# Mutating a minibinder against a Verrucomicrobiota transporter-associated domain

The target was a transporter-associated domain-containing protein from Verrucomicrobiota, possibly a single domain of it.

Target sequence: MDNIMAELVGDIHDEFDEEEETDFLRINQEEFVVEGGLSLNELSDHEPAIDLESGEVSTIGGYIVQQLGHLPDPGEKIEVEGFEAIVTSTDGRRIEQLRFVKLPEEVQEDHEVEAS

Starting binder: HNHANLPPAERAAERRRRRERRKRRNRRYIPVIYERIAEIRAANGGGPLPEKDAADVRYNYSLIAKFKWEIAQ

Predicted complex (target, then binder):
Amino acid sequence: MDNIMAELVGDIHDEFDEEEETDFLRINQEEFVVEGGLSLNELSDHEPAIDLESGEVSTIGGYIVQQLGHLPDPGEKIEVEGFEAIVTSTDGRRIEQLRFVKLPEEVQEDHEVEAS
Amino acid sequence: HNHANLPPAERAAERRRRRERRKRRNRRYIPVIYERIAEIRAANGGGPLPEKDAADVRYNYSLIAKFKWEIAQ
């Protein structure tokens, strides 16, 4: 009858660790999926090749909307820092989820002219 | 800012809401992973996958299994 006692049986683990882990999911060496609410700093912690800053937005979903100038539909794509960012889900107001696919690294069209 | 100051019952309720949020995220991940597996297989056209692609498919199935298990908890 006194539910206060049951309320003291809590998790002994730190609750924030699991949320951060599931906001970034690598699906192979070149692709990962992120929640739109993942911070730009946290994104760069997971993928250092992406180093984005904006004074107006702090999340990757917000950054993409800012770059596009509108809320994209699922399936829309934008190039970000050597990746193709594909919007996979929205909730009508914000991007919920994005898939990032690493583009081929830019090679210098260079002095070494092969017999091509 | 005051998560540590919440009463125990509200801390438990918040953990439940976070678990439910994680389940919803996992449910969103699974279709994307299946879509990637289908893309790999379609590009191969049938037959045995090259080892690089086979390794990606195995890893992706392990992610799906992990997420399905977590959703069921």
């Amino acid at each position: 009858m006194d539910n206060i006692m049951a309320e003291l049986v809590g998790d002994i683990h730190d609750e924030f660790d699991e949320e951060e882990e599931t906001d970034f999911l690598r699906i192979n060496q070149e692709e990962f999926v992120v929640e739109g609410g993942l911070s730009l700093n946290e994104l760069s912690d997971h993928e250092p090749a992406i180093d984005l800053e904006s004074g107006e937005v702090s999340t990757i979903g917000g950054y993409i909307v800012q770059q596009l100038g509108h809320l994209p539909d699922p399936g829309e794509k934008i190039e970000v820092e050597g990746f193709e960012a594909i919007v996979t889900s929205t909730d009508g107001r914000r991007i919920e989820q994005l898939r990032f696919v690493k583009l081929p690294e830019e090679v210098q069209e260079d002095h070494e002219v092969e017999a091509s | 800012h005051n998560h540590a100051n919440l009463p125990p019952a509200e801390r438990a309720a918040e953990r439940r809401r976070r678990r439910e949020r994680r389940k919803r995220r996992n449910r969103r991940y699974i279709p994307v992973i299946y879509e990637r597996i289908a893309e790999i297989r379609a590009a191969n056209g049938g037959g045995p996958l090259p080892e690089k692609d086979a390794a990606d498919v195995r890893y992706n199935y392990s992610l799906i299994a992990k997420f399905k298990w977590e959703i069921a908890q």

Every structure and change in binding described here was predicted by computer, and none was measured in the lab.

Step 1. Bearing R18→Y/V32→N, the binder was predicted to bind less strongly than the starting design, which remained the incumbent, or best design so far. Both positions lay in the binder's first helix, where R18 had grazed target E19 and V32 had brushed target V33, Q97 and R99. The variant could not be placed with confidence. A polar asparagine may have been a poor neighbour for target V33, but the removal of a positive charge near E19 could also have mattered.

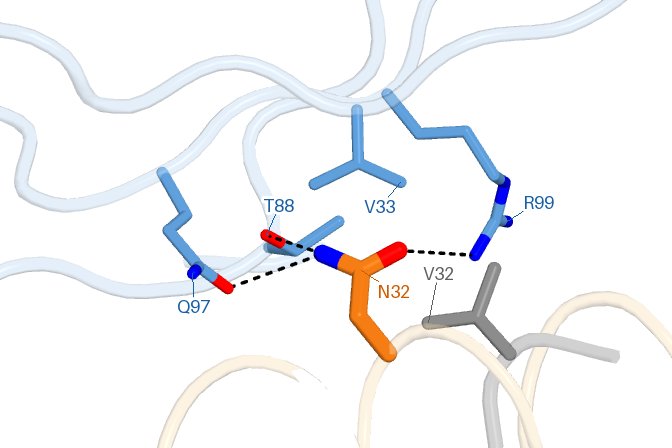
Binder V32→N is shown near target V33, Q97 and R99, with the old side chain gray, the new one orange and target residues blue. Throughout, dashed lines are the polar contacts of just the one model drawn; the text goes by what most predictions agree on, which may be fewer bonds.

Step 2. For Y29→L, predicted affinity fell, and the mutation was dropped. Binder Y29, in the first helix, had hydrogen-bonded to the backbone of target T22 while resting against target T22, L25 and V33. Leucine is hydrophobic but shorter, and its side chain cannot form hydrogen bonds. With no reliable placement for the variant, the loss of that reach and bond was a plausible cause but remained an inference.

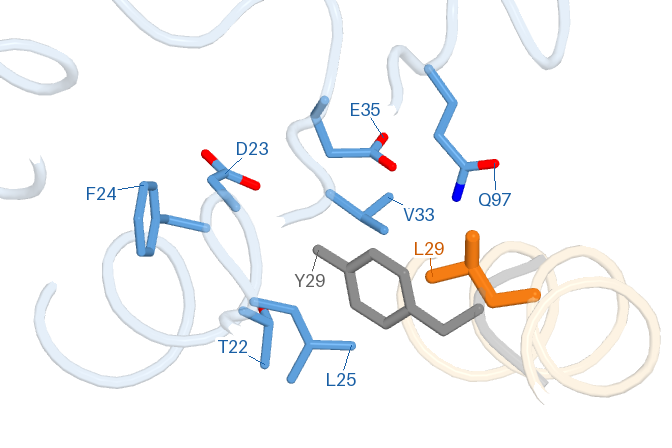
Binder Y29→L is overlaid on the earlier pose, near target T22, L25 and V33.

Step 3. According to the prediction, R16→E/N60→L bound better, and it became the incumbent. Binder position 16 had no consistent target contact with either side chain. In the second helix, N60 had only skimmed target I27, whereas L60 packed against it. Pairing leucine with isoleucine buries nonpolar surface, making it the more obvious explanation, although reversing the charge at position 16 might have contributed indirectly.

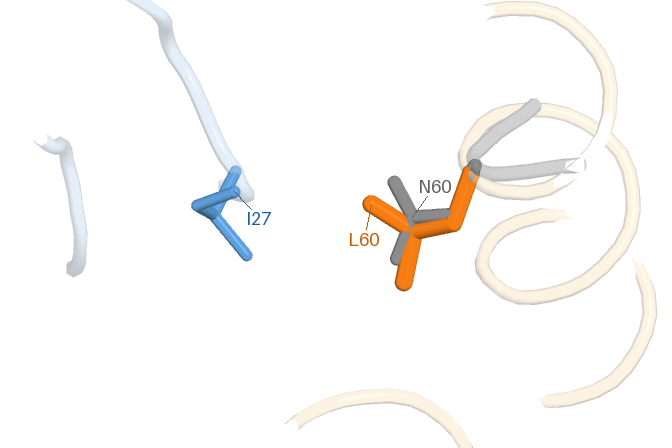
Binder N60→L is shown beside target I27, with the old binder overlaid on the new pose.

Step 4. Y29→K/Y59→S was expected to weaken binding greatly and was discarded. Binder Y29 had been bonded to the backbone of target T22, and Y59, in the second helix, to the backbone of target R26. Lysine lacks tyrosine's broad packing face, and serine holds its hydroxyl much closer to the helix. Two attachments were thus altered at once, and no dependable pose emerged to show which mattered more.

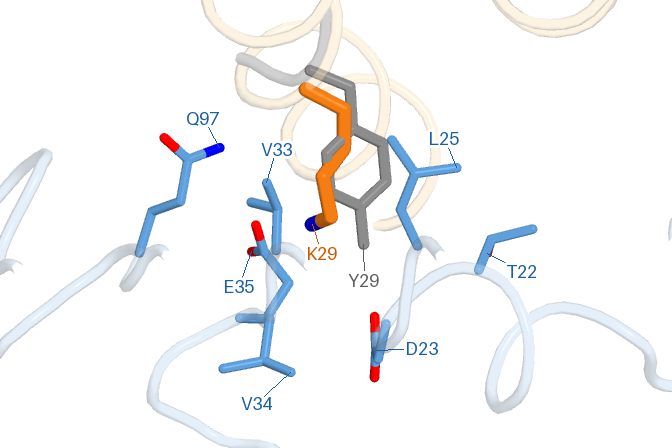
Binder Y29→K is overlaid on the earlier pose, near target T22, L25 and V33.

Step 5. The prediction placed E35→Q about level with the incumbent, which was retained. Binder E35, in the first helix, had made no lasting target contact, and Q35 only brushed target R99. Exchanging an acid for an amide of similar size apparently mattered little at the margin of the interface.

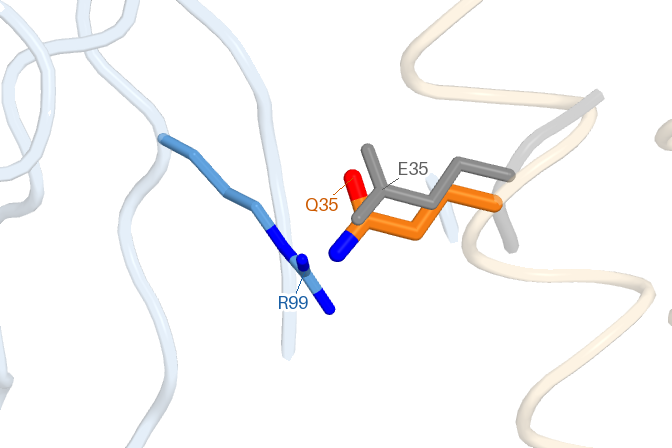
Binder E35→Q is shown near target R99.

Step 6. Judged against the incumbent, Y29→K/A55→V had a far looser predicted hold and was rejected. Binder A55, in the second helix, had not engaged the target, while Y29 had supplied its backbone bond and packing on target T22, L25 and V33. The variant's position was uncertain. This second setback involving K29 cast suspicion on the lysine, but β-branched valine is less comfortable in a helix than alanine and could have shared the blame.

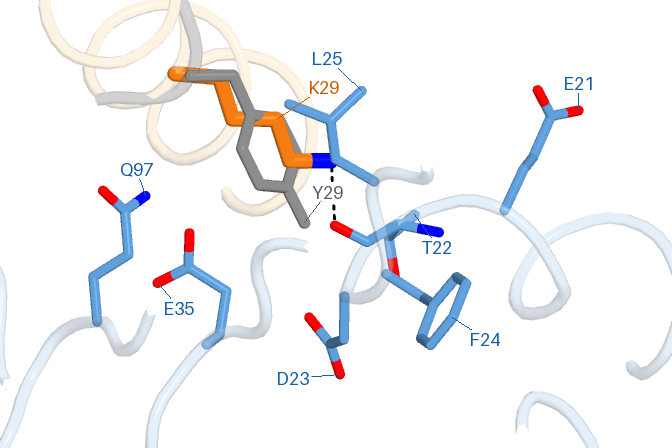
Binder Y29→K is shown with target T22, D23, F24 and L25.

Step 7. With R21→L/Y59→F, the binder was predicted to bind much less strongly, so neither mutation was kept. Binder R21, in the first helix, had formed a salt bridge with target D23, and Y59 had bonded to the backbone of target R26. Leucine removed the charge, while phenylalanine kept the ring but removed its hydroxyl. Either loss could have accounted for the result, and the variant had no trustworthy pose.

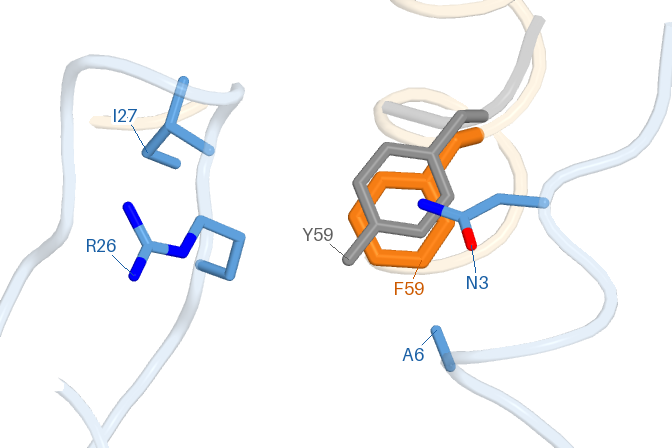
Binder Y59→F is overlaid on the earlier pose, near target R26 and I27.

Step 8. Modelled affinity for Y29→V/F67→V dropped sharply, and the incumbent stayed. Binder Y29 and F67 had both leaned on target L25, one from each helix. Valine is much shorter than either and offers no side-chain bond to the backbone of target T22. No convincing pose was found, perhaps because too much of the cover over target L25 had gone at once.

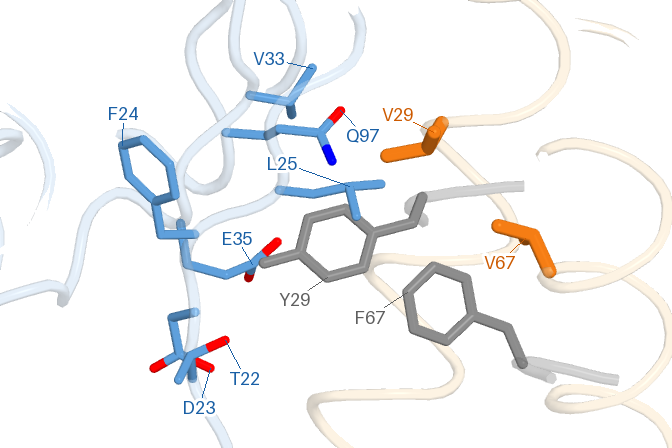
Binder Y29→V and F67→V are shown with target T22, L25 and V33.

Step 9. The R28→A/L63→M variant was predicted to bind far worse and was set aside. Binder R28, in the first helix, had formed salt bridges with target E35 and E96, packed on E96 and made a backbone hydrogen bond with target Q97. Binder L63, in the second helix, had packed on target L25. Methionine is a fairly conservative replacement, so stripping the charge from position 28 seemed the likelier cause. The mutations were not separated, however, and the variant's placement was unreliable.

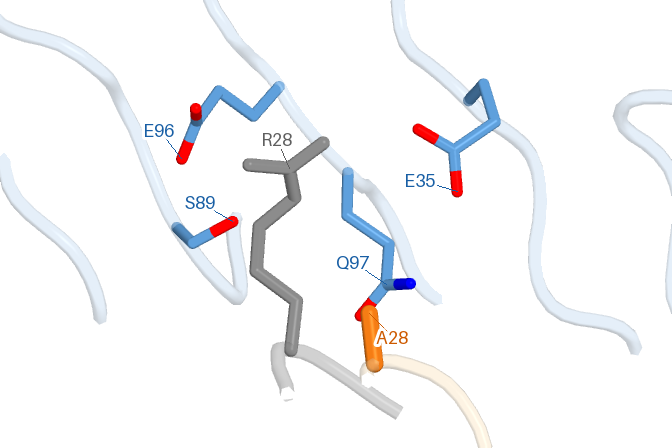
Binder R28→A is shown near target E35, E96 and Q97.

Step 10. F67→N was expected to improve binding, and it was carried forward. Binder F67 had packed on target L25, which the smaller, polar N67 scarcely reached. Elsewhere, binder R25 gained a hydrogen bond to the backbone of target T22. The local contacts did not explain the improvement, although a small adjustment favouring that new bond may have contributed.

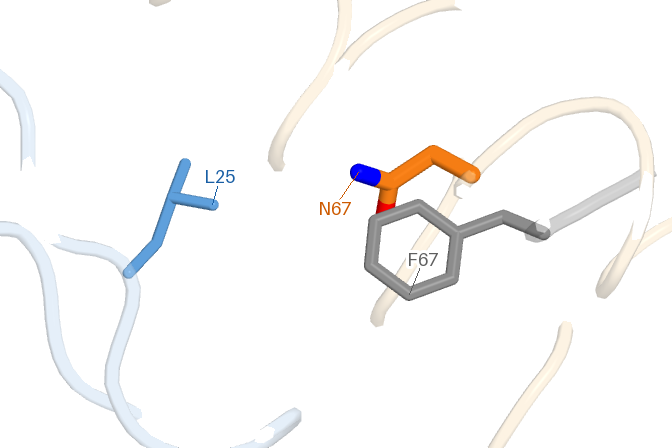
Binder F67→N is shown beside target L25.

Step 11. The prediction put P31→A/D56→E far above the incumbent, which it replaced. In the second helix, binder D56 had lacked a persistent contact in the incumbent, whereas E56, one methylene longer, hydrogen-bonded to target N28 and packed against it. Neither residue at binder position 31 engaged the target, but replacing proline may have made the first helix more regular. The pose shifted, and binder V32 settled against target V33. Extra reach and a better helix were both reasonable explanations.

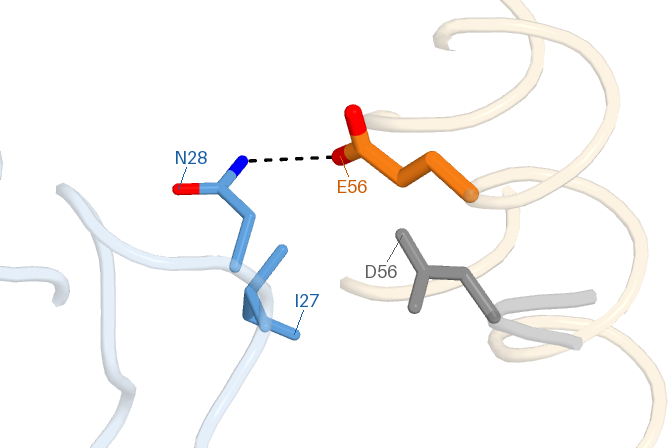
Binder D56→E is shown near target I27 and N28.

Step 12. Against the new incumbent, the predicted grip of Y29→W/E56→D was much looser, and the pair was discarded. Binder Y29 had by then been bonding to the backbones of target T22, D23 and F24, an arrangement that bulkier tryptophan might not have preserved. Shortening binder E56 also put its bond to target N28 at risk. Since both changed and no clear pose resulted, this was not a clean test of the reversal at position 56.

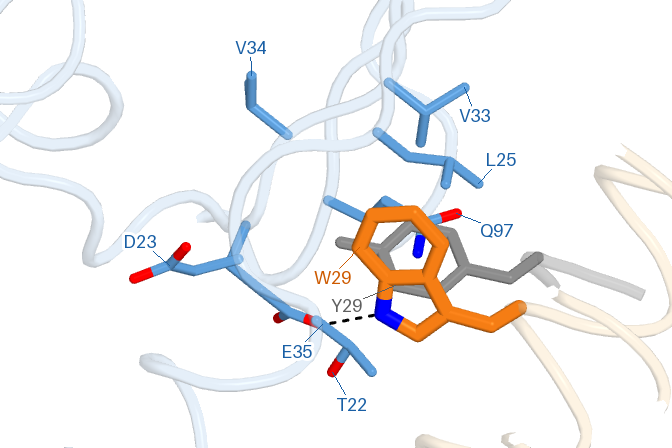
Binder Y29→W is shown with target T22, D23, L25 and V33.

Step 13. Carrying Y29→R, the binder was predicted to bind about as strongly as the incumbent, and tyrosine was kept. Binder R29 preserved the bond to the backbone of target T22 and the packing on target L25, but not tyrosine's other contacts. Binder V32 gained packing on target T88 and R99, and binder L63 on target I27. Meanwhile, binder R25 lost its salt bridge to target D23, and binder I33 left target L25. An aromatic ring was therefore not essential. Arginine's long stem and flat, hydrogen-donating tip may have served in its place, helped by the redistributed packing.

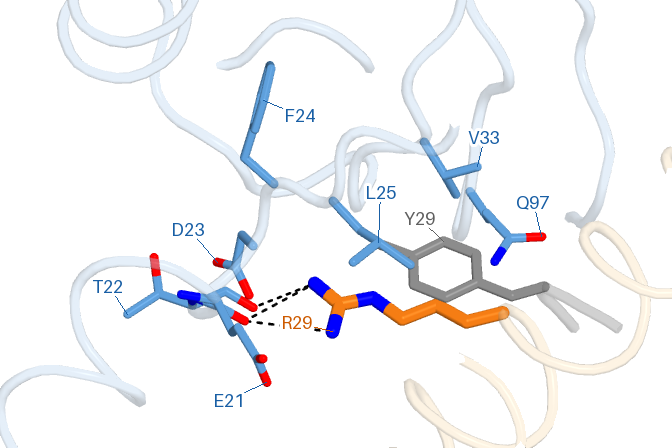
Binder Y29→R is shown with target T22, D23, F24, L25 and V33.

Step 14. Predicted affinity for R28→T/R36→V was greatly reduced, and the incumbent stood. Binder T28 hydrogen-bonded to target Q97 but lost the salt bridges to target E35 and E96. Further along the first helix, V36 kept the packing on target I27 and removed a positive charge near target R99, but gave up the bridge to target E31. The pose moved, adding packing by binder Y29 and V32 while breaking the bond from binder Y59 to target R26. Those gains apparently could not repay the lost polar interactions.

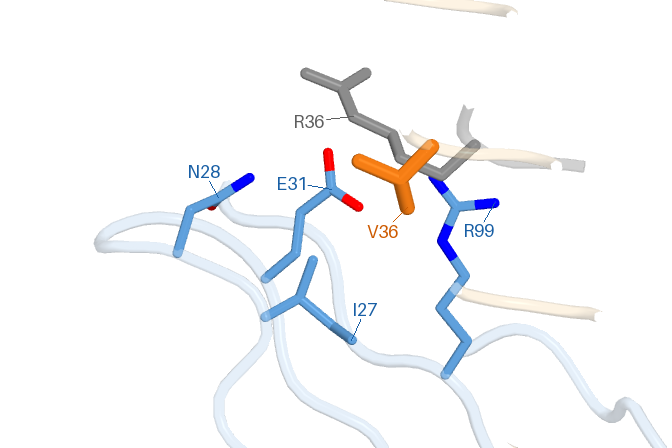
Binder R36→V is shown near target I27, E31 and R99.

Step 15. According to the prediction, L60→E bound far worse than the incumbent, and it was rejected. Binder L60 had packed on target I27, while the glutamate variant could not be positioned reliably. Burying a carboxylate against isoleucine costs hydration without supplying a partner for the charge, and this target is acidic overall. As a lone mutation, it supported the reading that position 60 favoured a nonpolar side chain.

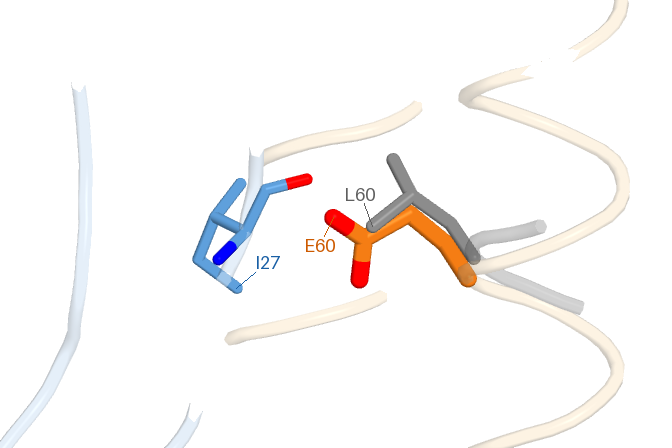
Binder L60→E is overlaid on the earlier pose, beside target I27.

Step 16. R18→N/R25→A was expected to weaken binding substantially and was not adopted. Binder R18 had rested on target F16. Binder R25, two helical turns along, had hydrogen-bonded to target T22, packed on target T22 and E35, and formed a salt bridge with target D23. The variant lacked a well-defined pose. Removing two long, positive side chains from an acidic surface was probably costly, though their shares were unknown.

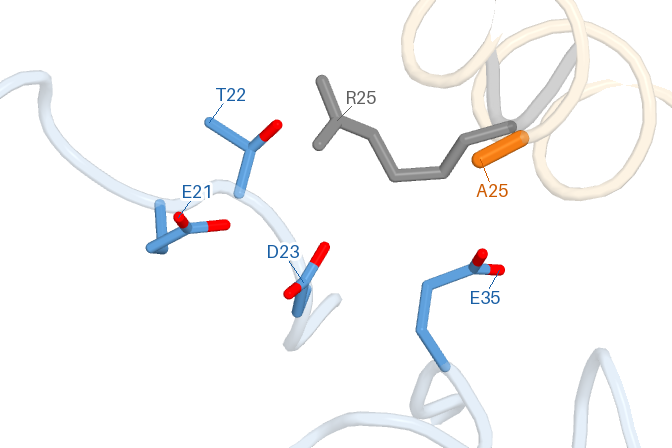
Binder R25→A is overlaid on the earlier pose, near target T22, D23 and E35.

Step 17. N67→F came out above the incumbent in predicted binding and took its place. Binder N67 had no longer been making any consistent contact, whereas the restored phenylalanine packed on target L25 and the pose shifted again. This undid step 10, yet both steps were computed gains. The mutations and movement of step 11 may have changed what suited this position, a reminder that a result belongs to the background in which it was obtained.

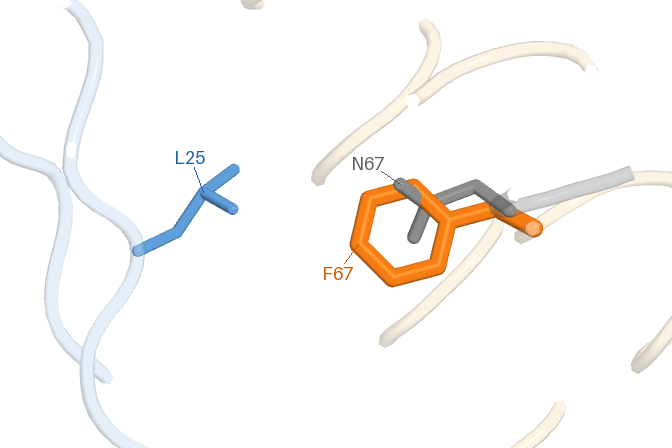
Binder N67→F is shown beside target L25.

Step 18. Compared with the incumbent, R22→F/R28→K had a far weaker modelled hold and was dropped. Binder R22, in the first helix, had packed against target E18 and formed a salt bridge with it, while F22 found no regular partner. Binder K28 kept the bridge to target E96 but lost the one to target E35, along with the packing on target E96 and Q97. Arginine's broad tip can span two acids more readily than lysine's. Binder R24 gained a bridge to target E96, but binder Y59 slipped off target I27, and the single new bridge was evidently too little compensation.

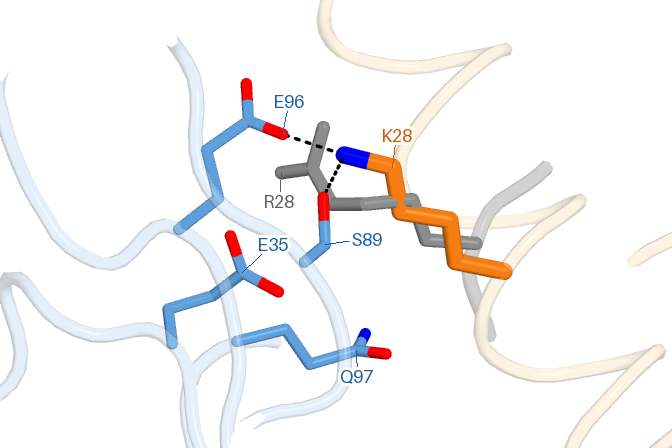
Binder R28→K is shown near target E35, E96 and Q97.

Step 19. Bearing Y29→W/F67→V, the binder was predicted to bind much less strongly, leaving the incumbent unchanged. Binder W29 packed on target T22, D23, L25 and V33 but made no hydrogen bond to the T22 backbone, and V67 hardly reached target L25. Binder V32 gained packing on target R99, while binder Y59 lost its packing on target I27. The larger ring seemingly did not make up for the missing bond and the thinner packing by the second helix.

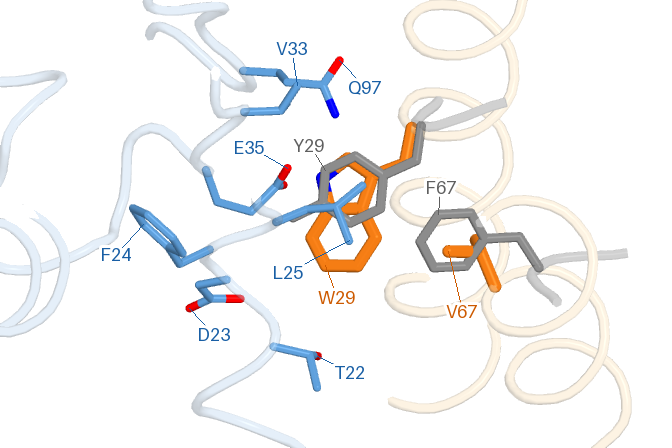
Binder Y29→W and F67→V are shown with target T22, D23, L25 and V33.

The best design overall was that of step 17, which carried R16→E/P31→A/D56→E/N60→L, with F67 restored. It had a confidently modelled interface and was predicted to bind far better than the starting design.

Final binder: HNHANLPPAERAAERERRRERRKRRNRRYIAVIYERIAEIRAANGGGPLPEKDAAEVRYLYSLIAKFKWEIAQ

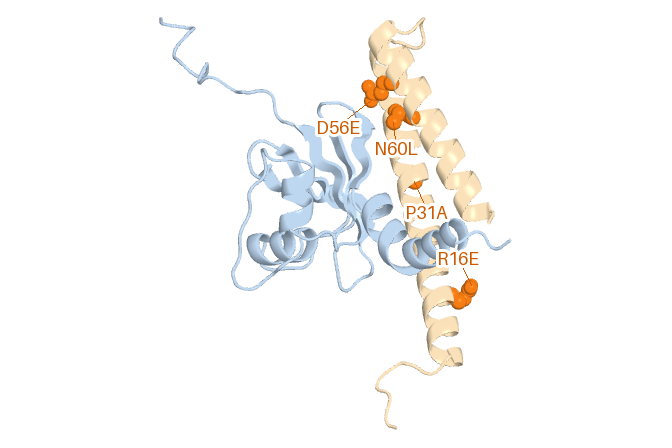
The final complex is shown with the target pale blue, the binder pale orange and the side chains that differ from the start as orange spheres.

For this target, the predictions favoured nonpolar cover over strand residues L25, I27 and V33. Binder I33, L63 and F67 met target L25, binder Y59 and L60 met target I27, and binder V32 met target V33. Leucine suited position 60, where glutamate was strongly disfavoured, while the preference at position 67 depended on the background.

They also favoured side chains long enough to place hydrogen bonds around that patch. Binder position 29 did best with tyrosine or arginine, each of which bonded to the backbone of target T22 while packing on target L25. Binder Y59 reached the backbone of target R26, and binder E56 reached target N28.

On charge, the predictions favoured arginines facing the target's acids: binder R22 at target E18, binder R25 beside target T22 and E35, binder R28 between target E35 and E96, and binder R36 at target E31. Binder E39 supplied the opposite charge for target R99. The changes to avoid were removing those arginines, replacing Y59, putting a charge against target I27 at position 60, and placing leucine, valine, lysine or tryptophan at position 29. Only L29 and E60 among these were tested alone, so the other cautions rested on paired mutations.